Changing a minibinder against an RTX toxin-activating acyltransferase

The surface covered by this binder runs across several strands, short stretches of helix and the loops between them, mixing hydrophobic side chains with lysines and arginines. It belongs to an RTX toxin-activating lysine-acyltransferase from Paracoccaceae. All structures and outcomes here were computed, with the interface assessed in predicted complexes, and none was measured.

The target sequence: MNNPAKTPIDPEFPSPEKLRAYGDFVFLALRSPHHRQMNMTGLEQAFDAPISLGQFRIFRFDDIPRGLFTWAYLGPEAEHRLVGGQSLRPQDWRSGEHLWLIDLIAPYPGLIRGMSRWIMQKGNFAKRDFYFRRVKDGDKTRRILHVDLDHPTKKARMLSNRDFPG

The starting binder: MSEKLKELKKLSDEELAEYLNEKFGDYAKIRIEDVEKDEDDEDIVVFSIEFPPDVSDDQAFEAIEELFYNYLDSGSFSLEPDE

Structure prediction before any mutation:
């Protein structure tokens, strides 16, 4: 039996790498007006699964984290809950085949455009397509963008909650 | 925050679709596919961005990147401060 390099939840025996990732995430979250208001439960719900699964990318400048984003692979039921405003459960983060950009923290000038370009380059973040959800009031879905890097004409589409019935 | 970003954040979905069609109309078409209601009884416009086959992937992705950048104003994303 292979011991996976990514053990999603082992709260009592974190690796040094997992602890460092938490530090990097919190460093950036404190510099984000939205993220700095999260309580510890919110931090756990937002950060623990992607850190444990390695479903994040940190952009560093001089060894200092300057931006990050997280992603999940969602099935239909997890998508329905997410667009309805519910937080992802740990098991949701790898519940299906649809790639979703979940969180992005880039509190420094100039970096978010570079991160966007990196994400949009085929083969970096997505091989074909991904979904992105914009929220209002902290948790309600405002817009859903679907980017399909291989679609012959409709490479981007703005969707609604009705596209994710469960 | 730039004046452009402030203006984009205030647009309805229909106004956004019109803006994008005007901004990128040389090589992109915005097609309105549906108008729906969200849980707050406000309009959501379902639309797509279409690029003719002779537009390079790089050009298409630059346009989508601009949309993506201008709409990274959720609680989960930080927008670049004004410069």
């Amino acid at each position: 039996m292979n011991n996976p390099a990514k053990t999603p939840i082992d709260p009592e025996f974190p690796s040094p790498e997992k602890l460092r990732a938490y530090g990097d995430f919190v460093f950036l979250a404190l510099r984000s007006p939205h993220h700095r208001q999260m309580n510890m439960t919110g931090l756990e719900q937002a950060f623990d699964a992607p850190i444990s699964l390695g479903q994040f990318r940190i952009f560093r400048f001089d060894d200092i984290p300057r931006g990050l984003f997280t992603w999940a692979y969602l099935g239909p039921e997890a998508e329905h809950r997410l667009v309805g405003g519910q937080s992802l459960r740990p098991q949701d983060w790898r519940s299906g085949e649809h790639l979703w950009l979940i969180d992005l923290i880039a509190p420094y000038p100039g970096l978010i455009r570079g991160m966007s370009r990196w994400i949009m380059q085929k083969g970096n973040f997505a091989k074909r397509d991904f979904y992105f959800r914009r929220v209002k009031d902290g948790d309600k879905t405002r817009r859903i963008l679907h980017v399909d890097l291989d679609h012959p004409t409709k490479k981007a589409r703005m969707l609604s909650n009705r596209d994710f019935p469960g | 925050m730039s004046e452009k970003l402030k203006e984009l954040k205030k647009l309805s979905d229909e106004e956004l679709a019109e803006y994008l069609n005007e901004k990128f109309g040389d090589y992109a078409k915005i097609r309105i596919e549906d108008v729906e209601k969200d849980e707050d009884d406000e309009d959501i416009v379902v639309f797509s961005i279409e690029f003719p086959p002779d537009v390079s992937d790089d050009q298409a992705f630059e346009a989508i990147e601009e949309l993506f950048y201008n709409y990274l104003d959720s609680g989960s994303f930080s927008l670049e401060p004004d410069e």

The binder had 83 residues, so any higher number belongs to the target; lower numbers are the binder's unless marked otherwise.

The first variant was A60L/S74N, in the binder's third helix and the following loop. The starting design had no reliable placement on the target, so neither old residue had known contacts. Predicted binding was about unchanged, and the start remained the working design. L60 lay against target K155, while N74 found no consistent partner.

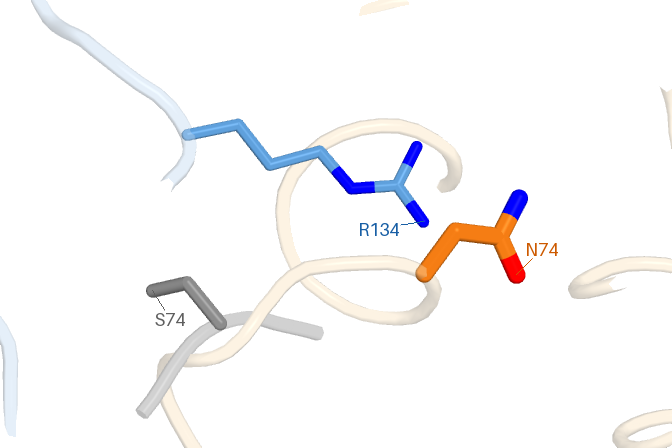
S74N near target R134, with the old binder laid onto the new pose; the old side chain is gray, the new one orange and the target's residues blue. These views use one predicted model apiece and draw its polar contacts as dashes; the text follows the consensus of the predictions, so the two can differ.

D73N removed a negative charge from the same loop, again with no contacts to go by. The calculation was indifferent, and the change was left behind. The binder's position remained uncertain.

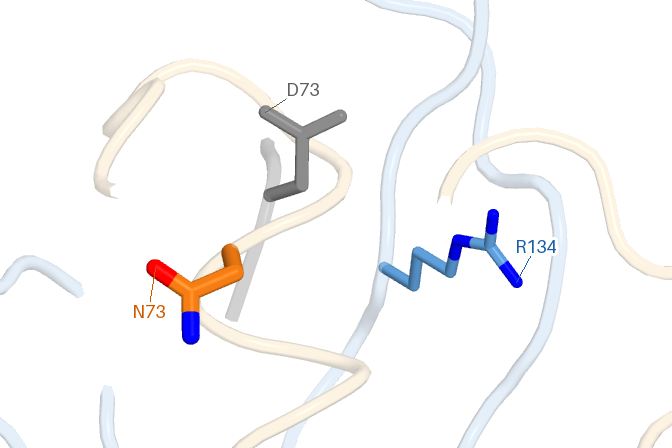
D73N with target R134.

I64Y/F68V enlarged one hydrophobic residue of the third helix and shrank another, neither with an established partner. This was a poorer predicted binder and was dropped. With no dependable pose on either side, contacts could not explain why.

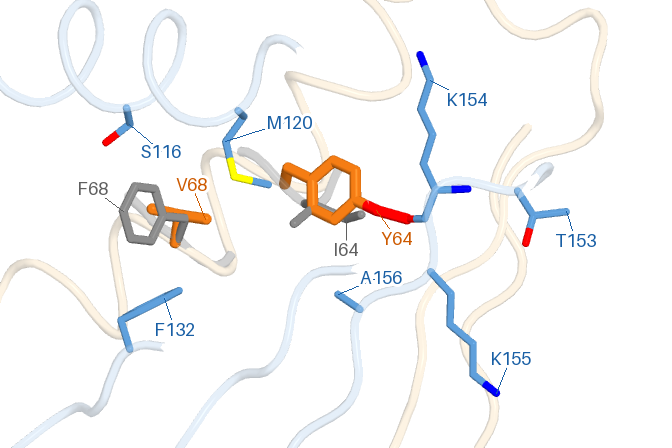
I64Y/F68V with target S116, M120, F132 and T153 to A156.

A60Y replaced the small alanine, still unplaced, with an aromatic ring. It was predicted to bind far more tightly and became the working design. The binder now had a defined position, with Y60 against target K154. A tyrosine ring can cover the aliphatic part of a lysine while leaving its charge exposed, and that probably helped seat the helix.

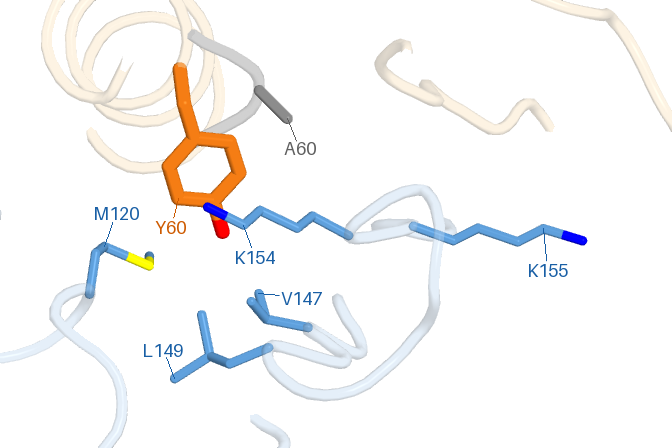
A60Y with target M120, V147, L149, K154 and K155.

Y60M/I64V changed that tyrosine on K154 along with I64, which rested on target M120. The calculation strongly disfavored the pair, and it was discarded. The pose became uncertain again. Losing the ring, shortening the isoleucine or both may have left the helix too little contact surface.

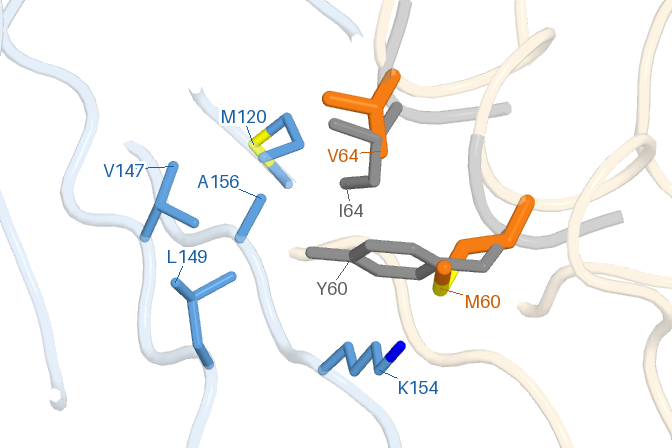
Y60M/I64V with target M120, V147, L149, K154 and A156.

In E50K/D73T, the glutamate on the binder's second strand had hydrogen-bonded to target T153 and touched K155, while D73 had touched V135. Predicted binding was much weaker, so neither change was kept. No clear pose survived. A lysine beside K155 could be repelled, although D73T may share the responsibility.

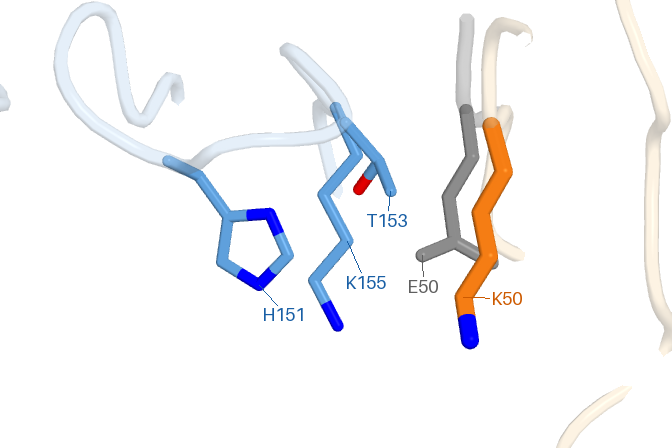
E50K with target H151, T153 and K155.

F61L altered a third-helix ring that lay across target R117, M120 and Q121. The change was computed to be unfavorable and was set aside. Leucine reached only M120, and E50 lost its hydrogen bond to T153. Salt bridges appeared from D40 to K140, E50 to K155 and D57 to K154, but apparently did not make up for the broader coverage of phenylalanine.

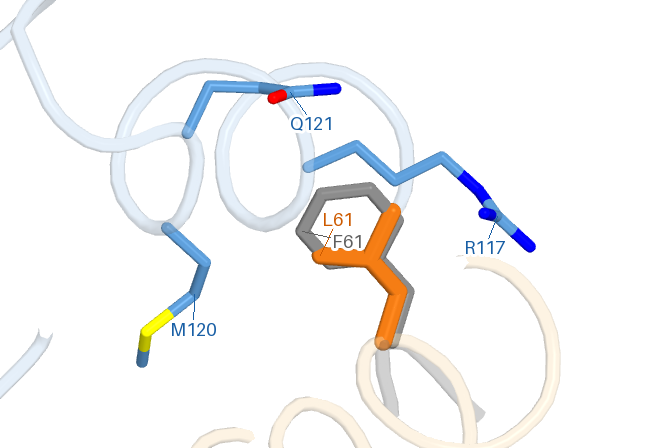
F61L with target R117, M120 and Q121.

Y60I/E80L replaced the ring on K154 and a glutamate in the binder's tail that touched target P109. The result was a much poorer predicted binder, and the working design stood. The variant could not be placed reliably. Removing the tyrosine was a plausible cause, but E80L was not tested separately.

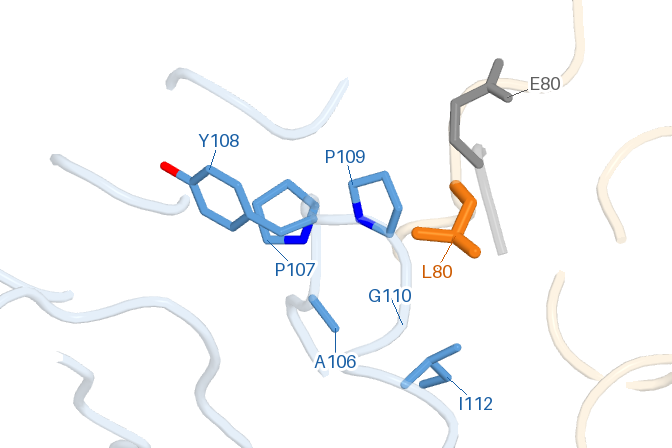
E80L with target A106 to G110 and I112, the variant laid onto the earlier design's pose.

I49L changed a second-strand residue that met target A156 through both its side chain and a backbone hydrogen bond. It was predicted to bind more weakly and was not retained. The hydrogen bond persisted, but the side-chain contact went. Isoleucine branches close to the backbone, which suits a strand and probably fitted the small alanine better.

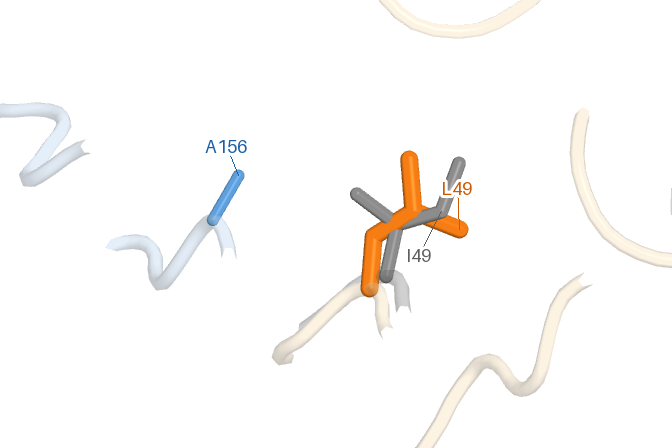
I49L with target A156.

K9E/S48A involved a first-helix lysine that only grazed target R134 and a strand serine lying against K155 and R157. Predicted binding hardly moved, and the pair was not adopted. E9 formed a salt bridge with R134 and the L11 backbone hydrogen-bonded to R143, while A48 kept K155 but lost R157. Gains and losses may have cancelled.

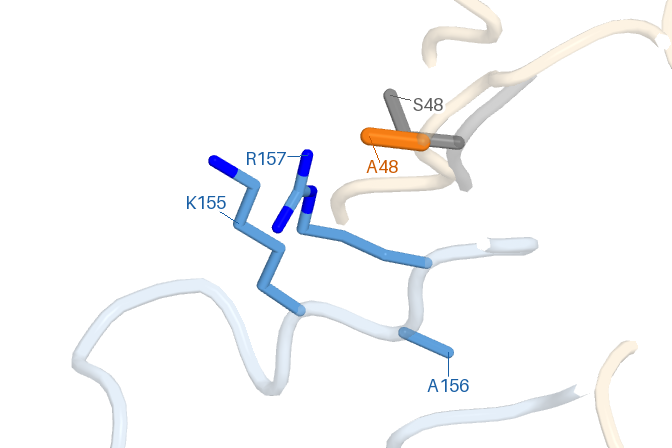
S48A with target K155, A156 and R157.

Y69L/G75D changed a third-helix tyrosine resting on target I112 and a loop glycine in marginal contact with target H34. The calculation favored this variant, which became the working design. The pose shifted, with L69 still on I112 and D75 making a backbone hydrogen bond with target A106. The new seating may have suited both helix and loop, though neither change could be credited alone.

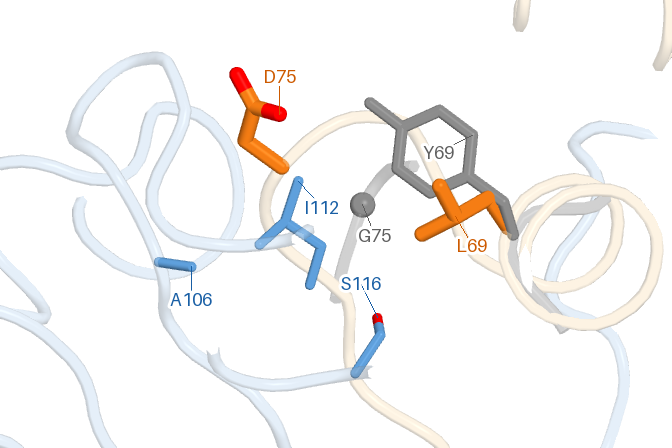
G75D and Y69L with target A106, I112 and S116, the old binder laid onto the new pose.

In V46I/N70A, the strand valine had only brushed target R157 and M158, and the helix asparagine had been similarly distant from R134. This was a better predicted binder and was carried forward as the working design. I46 now sat against M158, A70 remained peripheral, and D75 came into contact with target H34. Isoleucine's extra carbon may have closed a gap, while alanine may have steadied the helix.

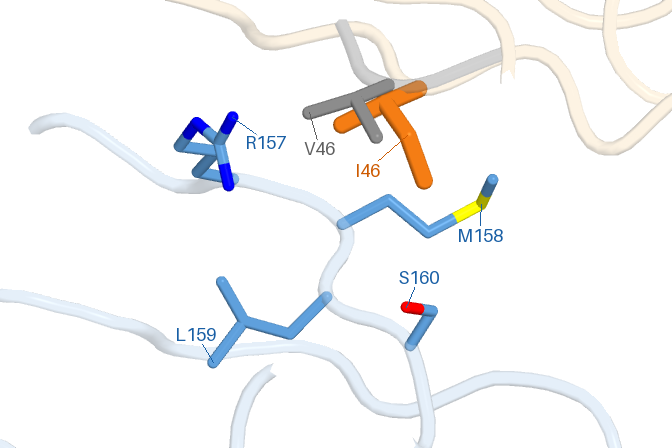
V46I with target R157, M158, L159 and S160.

I49S put a small polar residue at the strand position that touched and hydrogen-bonded to target A156. It was computed to be highly unfavorable and was abandoned. The binder lost its defined placement. Taken with I49L, this suggested that the strand pairing depends on a hydrophobic side chain of the right shape, even though the hydrogen bond itself uses the backbone.

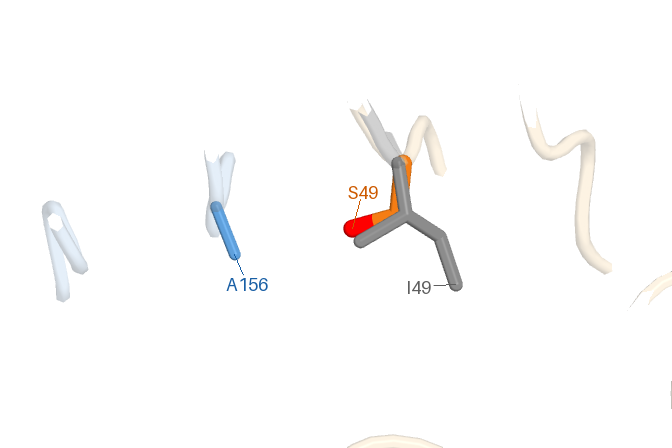
I49S with target A156.

Y60F/L72I removed the hydroxyl from the ring on K154 and reshaped a loop leucine that touched target I112. The variant was predicted to bind far more weakly and went no further. F60 now met L149 and I72 met L104. E65 gained a salt bridge with R113 and E36 moved away from the like-charged D163, but the D13 contact with M158 and the E50 hydrogen bond to T153 disappeared. Either change could have unsettled the fit, so a need for the hydroxyl remained unproven.

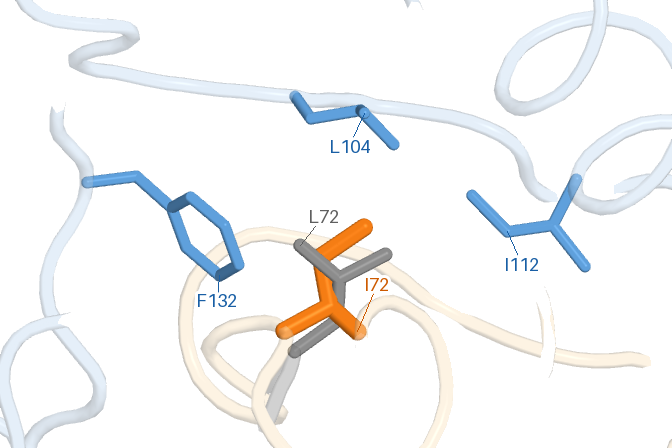
L72I with target L104, I112 and F132.

S78L changed a tail serine that hydrogen-bonded to target A106 through the backbone and touched P107 and Y108. The calculation showed no real preference, and the serine stayed. L78 had no persistent contact, and D75 left target H34. That these losses cost so little suggested that the tail contributed only modestly.

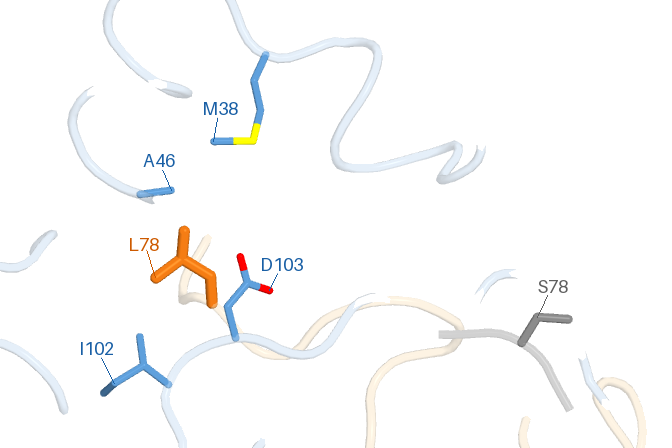
S78L with target M38, A46, I102 and D103, the old binder laid onto the new pose.

L5I changed a first-helix leucine with no regular target contact. Predicted binding was essentially the same, and the change was not kept. I5 also stayed clear of the target. Contacts appeared from M1 to R113, F68 to L104 and Y71 to L145, without evident benefit.

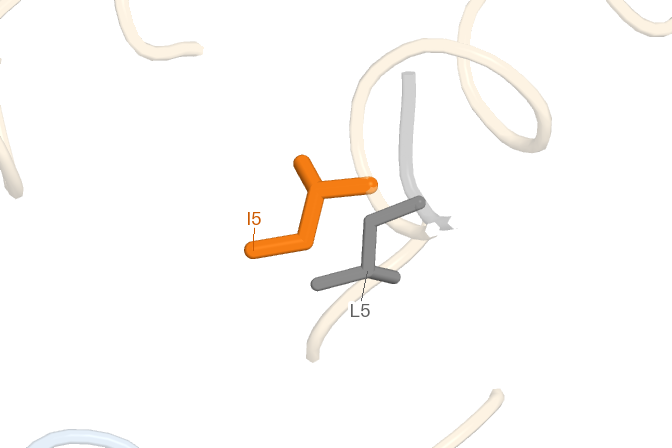
L5I, with no target residue close enough to be drawn.

The best design overall carried V46I/A60Y/Y69L/N70A/G75D. It had a confidently modelled interface and was predicted to bind far more tightly than the start.

Its sequence: MSEKLKELKKLSDEELAEYLNEKFGDYAKIRIEDVEKDEDDEDIVIFSIEFPPDVSDDQYFEAIEELFLAYLDSDSFSLEPDE

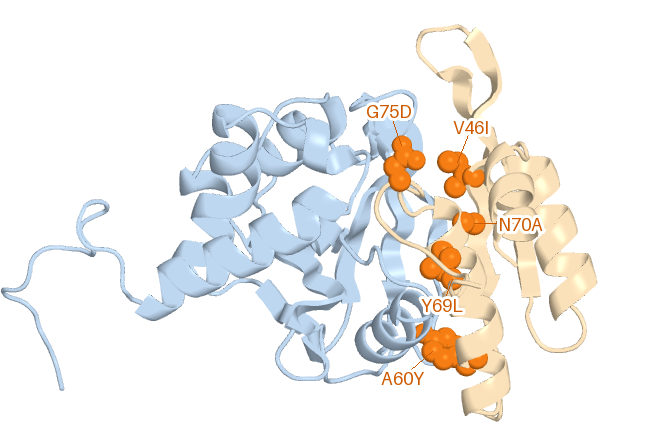
The whole final complex, with the target pale blue, the binder pale orange and side chains that differ from the start as orange spheres.

On this target, the predictions favor a binder strand paired with the T153 to M158 segment, through the backbones of F47, I49 and F51. Position 49 did best with isoleucine, and I46 on M158 belonged to a favored pair. Beside the strand, they favor a helix with large hydrophobic side chains: tyrosine at 60 against K154, the largest single gain, and phenylalanine at 61 across R117, M120 and Q121. I64 and F68 also covered M120, while L69 and L72 covered I112, although these were only changed in pairs.

Acidic residues complemented the target's basic ones in the final model, with D13 at R143, E33 at K155 and R157, D40 at K140 and E65 at R117, but extra salt bridges never sufficed to improve a variant. The calculations argue against leucine or serine at 49 and against shrinking F61. Less certainly, because other changes came with them, they argue against replacing Y60 or putting a positive charge at 50.